# Substitutions in a minibinder against the LexA repressor

The target was the LexA repressor from the Patescibacteria group.

Target sequence: MNLTKKQAKVLSFLKKFYEKHGYAPSLNEIAQSFDISIPTAQGYLQALVLKGVISRHQNKPRSIVFKTEKPKNMTVSIPLMGVISAGEGIIVNEESEPELMEAPATMIISGFNHYALRVSGFSMVQDGIMDGDTIVVRQQAVANPGDTIVAILKGGFEEKATLKRFYPKNDLIELRPRNPLMKSIKINPEDMEIRGKFVGLIRDV

Starting binder sequence: DKDEEVYIRVINSQLRKLLEKLLENPEEGREELKNFVIAAAELGFSAEEIIKMIREQAEALYRERQEKRR

The predicted pose of the binder on its target:
Amino acid sequence: MNLTKKQAKVLSFLKKFYEKHGYAPSLNEIAQSFDISIPTAQGYLQALVLKGVISRHQNKPRSIVFKTEKPKNMTVSIPLMGVISAGEGIIVNEESEPELMEAPATMIISGFNHYALRVSGFSMVQDGIMDGDTIVVRQQAVANPGDTIVAILKGGFEEKATLKRFYPKNDLIELRPRNPLMKSIKINPEDMEIRGKFVGLIRDV
Amino acid sequence: DKDEEVYIRVINSQLRKLLEKLLENPEEGREELKNFVIAAAELGFSAEEIIKMIREQAEALYRERQEKRR
């Protein structure tokens, strides 16, 4: 059973709060953080309990326990943010909340947020990434030379997102496709933003 | 050297944007900065190097904000 995006955001907040403070947030702290009523915050917690990702004691404030004693799940839910296309950038879903999808847990690194994109096009075919594939992206602002990254390109006519191999070269960044029919993009570091590193591939065949 | 210099420029550019986010939205910015530190350590930067980079970019932002208030 999948979490909604808002339910997943509440779960993430609970984990981050616990990591930062060493104890779980109260209902009031949850309500204030999300600018919602206390009954609404309680509804989110109840949904998380029913879906088996946390447990809590109604009579004890800050009693949230994250479920880690069960056999490790083989998948983790991540948001499917849209479609990435070589010529069009990222095409975001028109709906108000992104759909969640399941990714193998082995692709997910604790401490990082991850998201998925559907691939449209052939820019990375020499790396085995095909049209229609789903890629898993680890959200991060830095990358090693040679990594395949999701990048936002600025300084032109519009903001574009692209999937390319990242090479700092001379005075510029070279964003290299893995398709011999396509040309590299050369761009100033200040005119691009790294939105994450490609870490996994999911293909339905 | 030239490749390393432009690589450092990318990292500094990304870090500055994260620090700007921190000033505007502290909770979101803090999470992204934490992720920056973890990712930079994974890339092989020492703690001292990471601290130096953050200090330099933060000082530049602080100085810029004081000039705008004049």

All structures and changes in binding described here were computational predictions, and none was checked by experiment.

## Contacts at A141, F112 and K169

With Q14H+N35Y, predicted affinity was much lower than for the starting design, which remained the parent. Binder Q14, on helix 1, had lain against target A141, E193 and I194 and hydrogen-bonded to the backbones of A141 and I194. Binder N35, on helix 2, had only grazed target G111 and F112. The variant could not be placed reliably on the target. A rigid histidine ring may have missed the bonds that glutamine reached, or tyrosine may have been too bulky, but the two effects could not be separated.

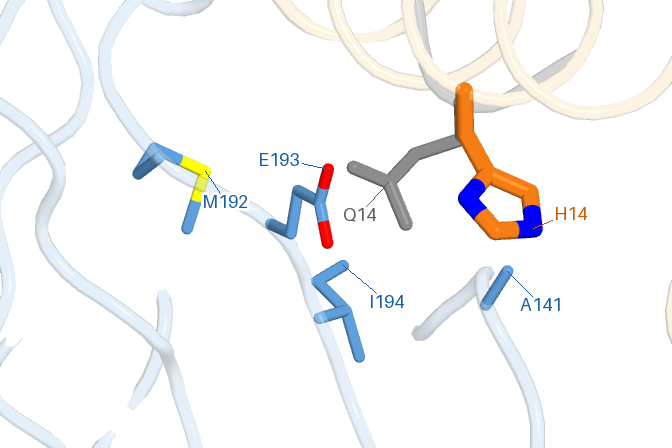
Q14H is shown with target A141, M192, E193 and I194, with the old side chain in gray, the new one in orange and target residues in blue. In every panel, a dashed line is a polar contact in that particular model; the description keeps to bonds found in a majority of the models.

L18R+I38K came out far behind in the prediction and was set aside. Binder L18, on helix 1, had been marginally in contact with target A141, while I38, on helix 2, had rested against target F112. No dependable binding arrangement emerged. Both substitutions put a positive charge in place of a hydrophobic side chain, and either could have spoiled a nonpolar contact or the binder's own packing.

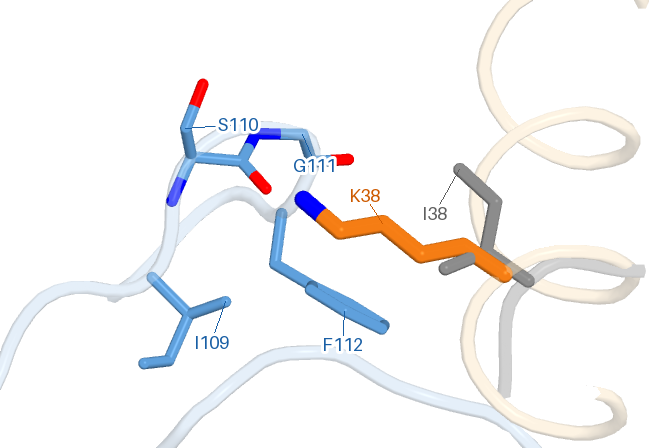
I38K is shown on the parent's pose, with target I109, S110, G111 and F112.

Predicted binding was much weaker with D3L, so the parent was kept. Near the start of helix 1, binder D3 had touched target K169 and hydrogen-bonded to the backbone of N170. The variant's position on the target was uncertain. The result suggested that this site beside a lysine preferred an acidic side chain to a hydrocarbon.

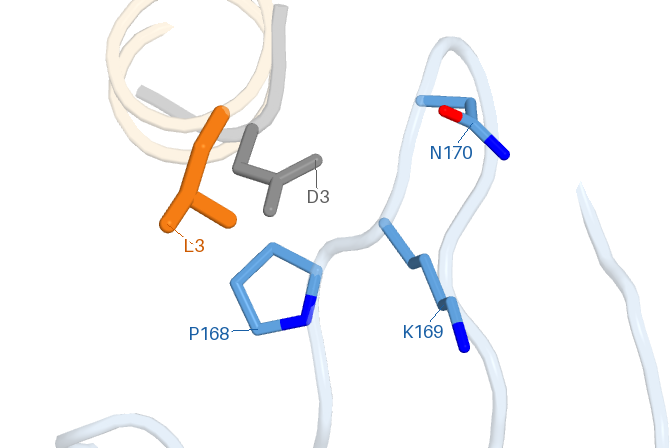
D3L is shown with target P168, K169 and N170.

## Helix 2 along the V142 loop

N35V+L43I came out ahead in the prediction and became the parent. Where binder N35 had scarcely reached the target, V35 sat against target F112 and Q140. I43 kept the contacts of L43 with target V142, A143 and N144. On helix 1, binder V6 gained contact with target K169, and binder K17 with target E193. A small hydrophobic group beside the F112 ring was a plausible source of the gain, although neither substitution was tried alone.

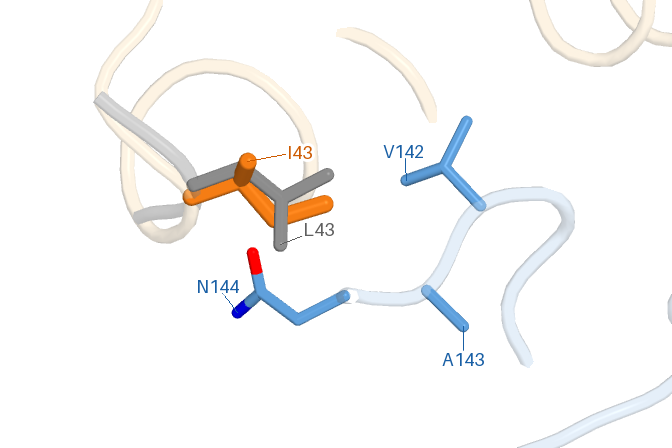
L43I is shown with target V142, A143 and N144.

For F36W+I43F, predicted affinity was far lower, and the pair was dropped. Binder F36 and I43 had both leaned on target V142, with I43 extending to A143 and N144. The modelling did not settle on a complex. Both replacements were larger, so one or both may have crowded this loop or the binder's core.

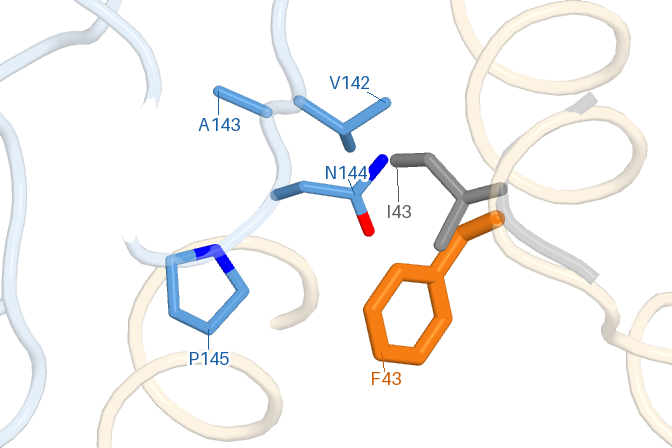
I43F is shown on the parent's pose, with target V142, A143, N144 and P145.

## Helix 1 near P189

V10F had higher predicted affinity and was carried forward. Binder V10 had contacted target F166, I173 and P189, and F10 kept these while also reaching M192 and I194. The ring apparently filled a hydrophobic patch that valine had covered only in part. Nearby, binder Q14 lost its contact and hydrogen bond with target A141 but gained a bond to the M192 backbone. Binder V6 lost contact with target K169.

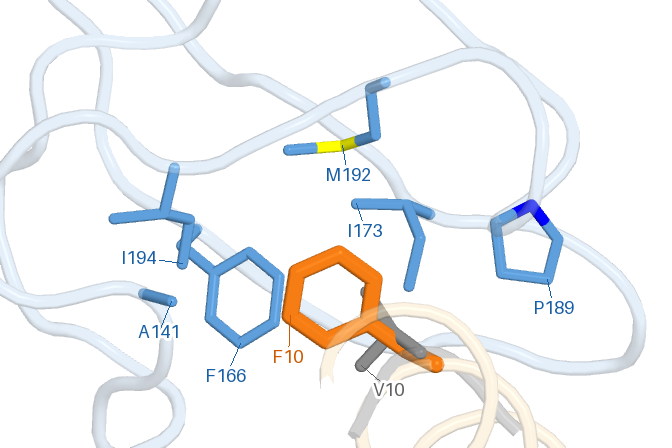
V10F is shown with target A141, F166, I173, P189, M192 and I194.

R9P fell far behind the parent in the prediction and was not retained. Binder R9 had lain against target P189 and formed a salt bridge with E190. The variant had no well-defined placement. Proline removed the positive charge and, lacking a backbone NH, probably also distorted helix 1 next to F10.

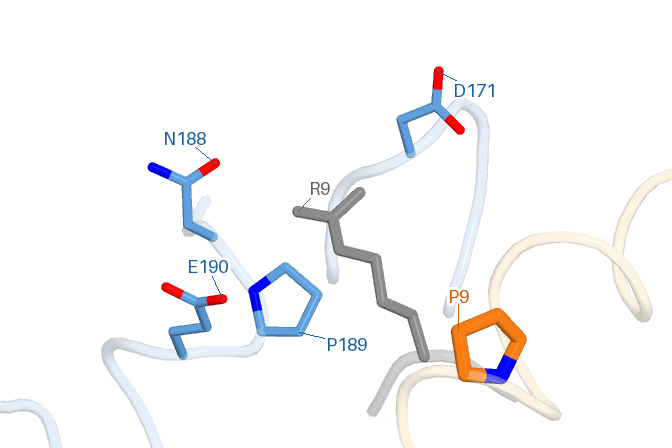
R9P is shown with target D171, N188, P189 and E190.

## Around V142 and E193

A40R gave much weaker predicted binding, leaving the parent unchanged. Binder A40, on helix 2, had only brushed target V142, and no trustworthy complex was obtained with arginine. A long, charged side chain may have found neither room nor a partner beside this nonpolar residue.

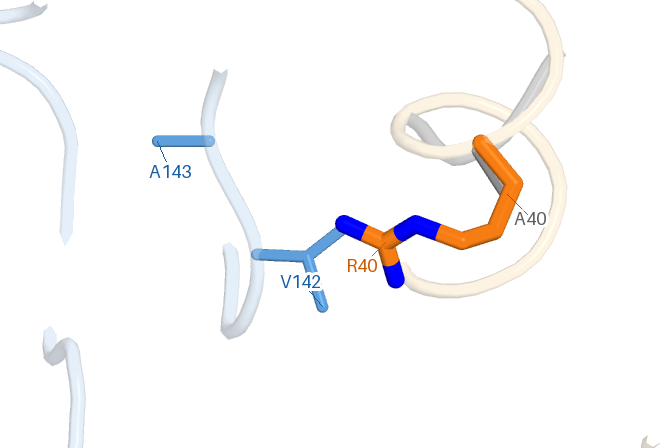
A40R is shown on the parent's pose, with target V142 and A143.

Predicted binding was stronger with K17R+A39V, which became the new parent. Binder R17 kept the contact and salt bridge that K17 had made with target E193, but lost a hydrogen bond to the E190 backbone and lay near the similarly charged R195. On helix 2, V39 made firm contact with target F112, Q140 and V142, which A39 had only just reached. Binder F10 also gained contact with target V142, while binder I43 lost target N144. Fuller packing at position 39 offered the simpler explanation, but the pair did not isolate it.

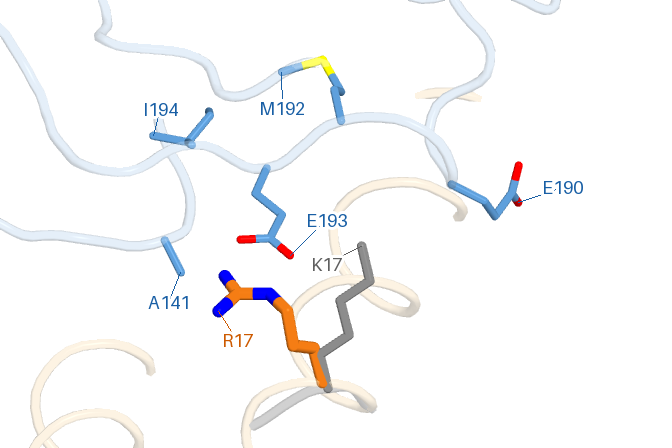
K17R is shown with target A141, E190, M192, E193 and I194.

V39S had lower predicted affinity, and valine was retained. Binder S39 still touched target Q140 and added a hydrogen bond to the A141 backbone, but gave up F112 and V142. Binder F10 and Q14 also lost target V142, and binder V35 lost target F112. New contacts formed from binder V35, F36 and E42 to target Q139, A141 and F112, respectively. These and the hydrogen bond apparently did not compensate for the lost hydrophobic packing.

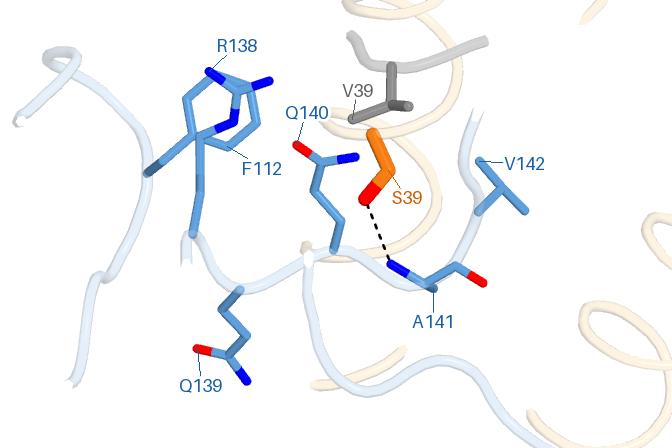
V39S is shown with target F112, R138, Q139, Q140, A141 and V142.

## The P168–L172 turn

V6T left predicted affinity about the same and was not adopted. Binder V6 had nestled against target P168, N170, D171, L172 and P189. The similarly shaped T6 lost N170 and P189 but hydrogen-bonded to the D171 backbone. Target D171 also gained a salt bridge with binder K2 and a backbone hydrogen bond with binder R9. The polar gains seemed to roughly offset the reduced packing.

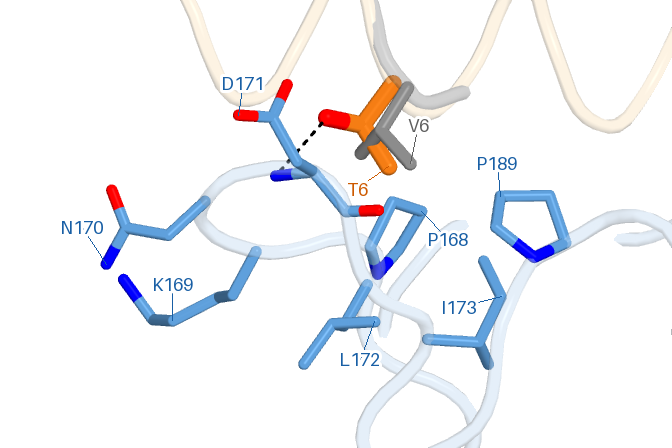
V6T is shown with target P168, K169, N170, D171, L172, I173 and P189.

D3E came out level with the parent in the prediction, and D3 was kept. Binder E3 preserved the contact and salt bridge that D3 by then made with target K169, but not the hydrogen bond to the N170 backbone. Binder V6 lost target N170, and binder F10 lost target I173. Taken with D3L, this suggested that the negative charge mattered more than the hydrogen bond.

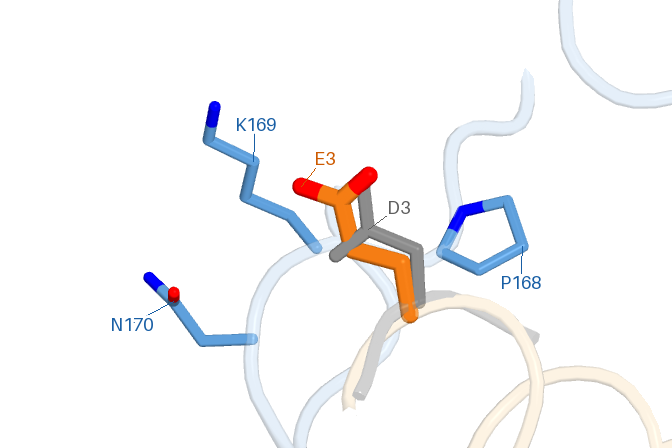
D3E is shown with target P168, K169 and N170.

## Contacts at F112, R138, V142 and E193

With I38M, predicted binding was essentially unchanged, and the parent stood. Binder M38 kept the contact of I38 with target F112 and extended to G111, while binder V6 regained target K169. Either hydrophobic side chain appeared adequate beside the aromatic ring.

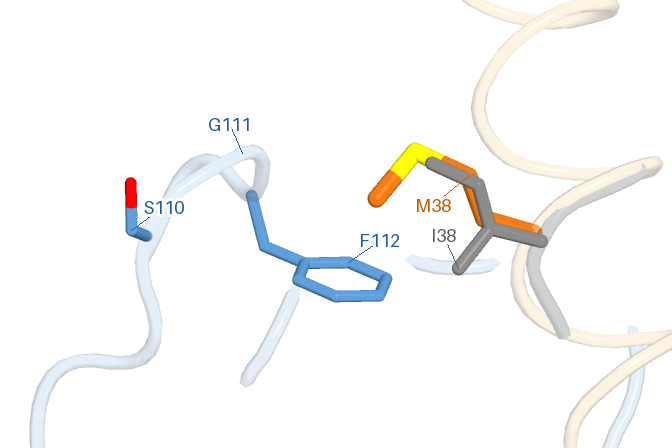
I38M is shown with target S110, G111 and F112.

Predicted affinity was much lower for I11R+E42D, which was discarded. Binder I11, on helix 1, had rested on target V142, and E42, on helix 2, had formed a salt bridge with target R138. The variant's binding geometry remained unresolved. Arginine may have brought charge into a nonpolar contact, or the shorter aspartate may have fallen short of R138.

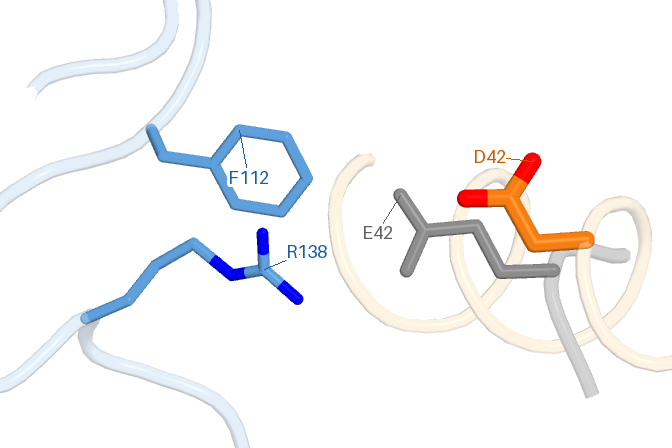
E42D is shown with target F112 and R138.

I11Q+R17T finished far behind in the prediction and was not taken up. It replaced the hydrophobic contact of binder I11 with target V142 by a polar group, and removed the charge through which binder R17 had paired with target E193. No credible complex was modelled. Both variants that made position 11 polar had fared badly, consistent with a hydrophobic preference, but each carried a second substitution.

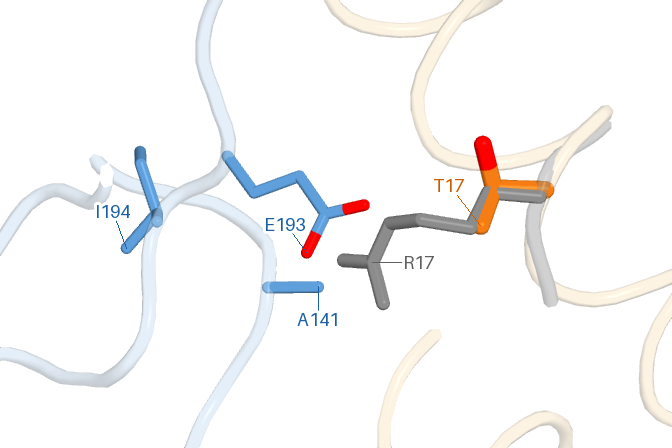
R17T is shown with target A141, E193 and I194.

## The resulting interface

The best design overall carried V10F+K17R+N35V+A39V+L43I. Its predicted binding was much stronger than that of the starting design, and its interface was modelled with confidence.

Final binder sequence: DKDEEVYIRFINSQLRRLLEKLLENPEEGREELKVFVIVAAEIGFSAEEIIKMIREQAEALYRERQEKRR

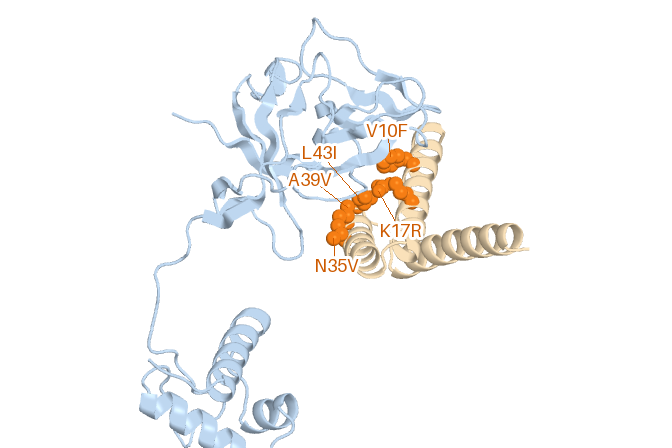
The whole final complex is shown with the target in pale blue, the binder in pale orange and side chains that differ from the start as orange spheres.

The predictions favored hydrophobic coverage of two neighboring target surfaces. On helix 1, phenylalanine was preferred to valine at binder position 10, facing target F166, I173, P189, M192 and I194. On helix 2, valine was preferred to serine at position 39, between target F112 and V142. Binder I11, F36 and I43 also surrounded target V142, while V35 and isoleucine or methionine at position 38 covered target F112.

Around these surfaces, the predictions favored an acidic residue at binder position 3 for target K169, and accepted valine or threonine at position 6. The best design also paired binder R9 with target E190, R17 with E193, and E42 with R138, and used binder Y7 and Q14 to hydrogen-bond to the target backbone at A143 and M192. The separate value of these polar contacts was not established.

Single substitutions argued against leucine at binder position 3, proline at 9, serine at 39 and arginine at 40. Less certainly, because the evidence came from pairs, the predictions disfavored polar or charged residues at 11, 18 and 38, larger aromatics at 35, 36 and 43, histidine at 14, threonine at 17 and aspartate at 42.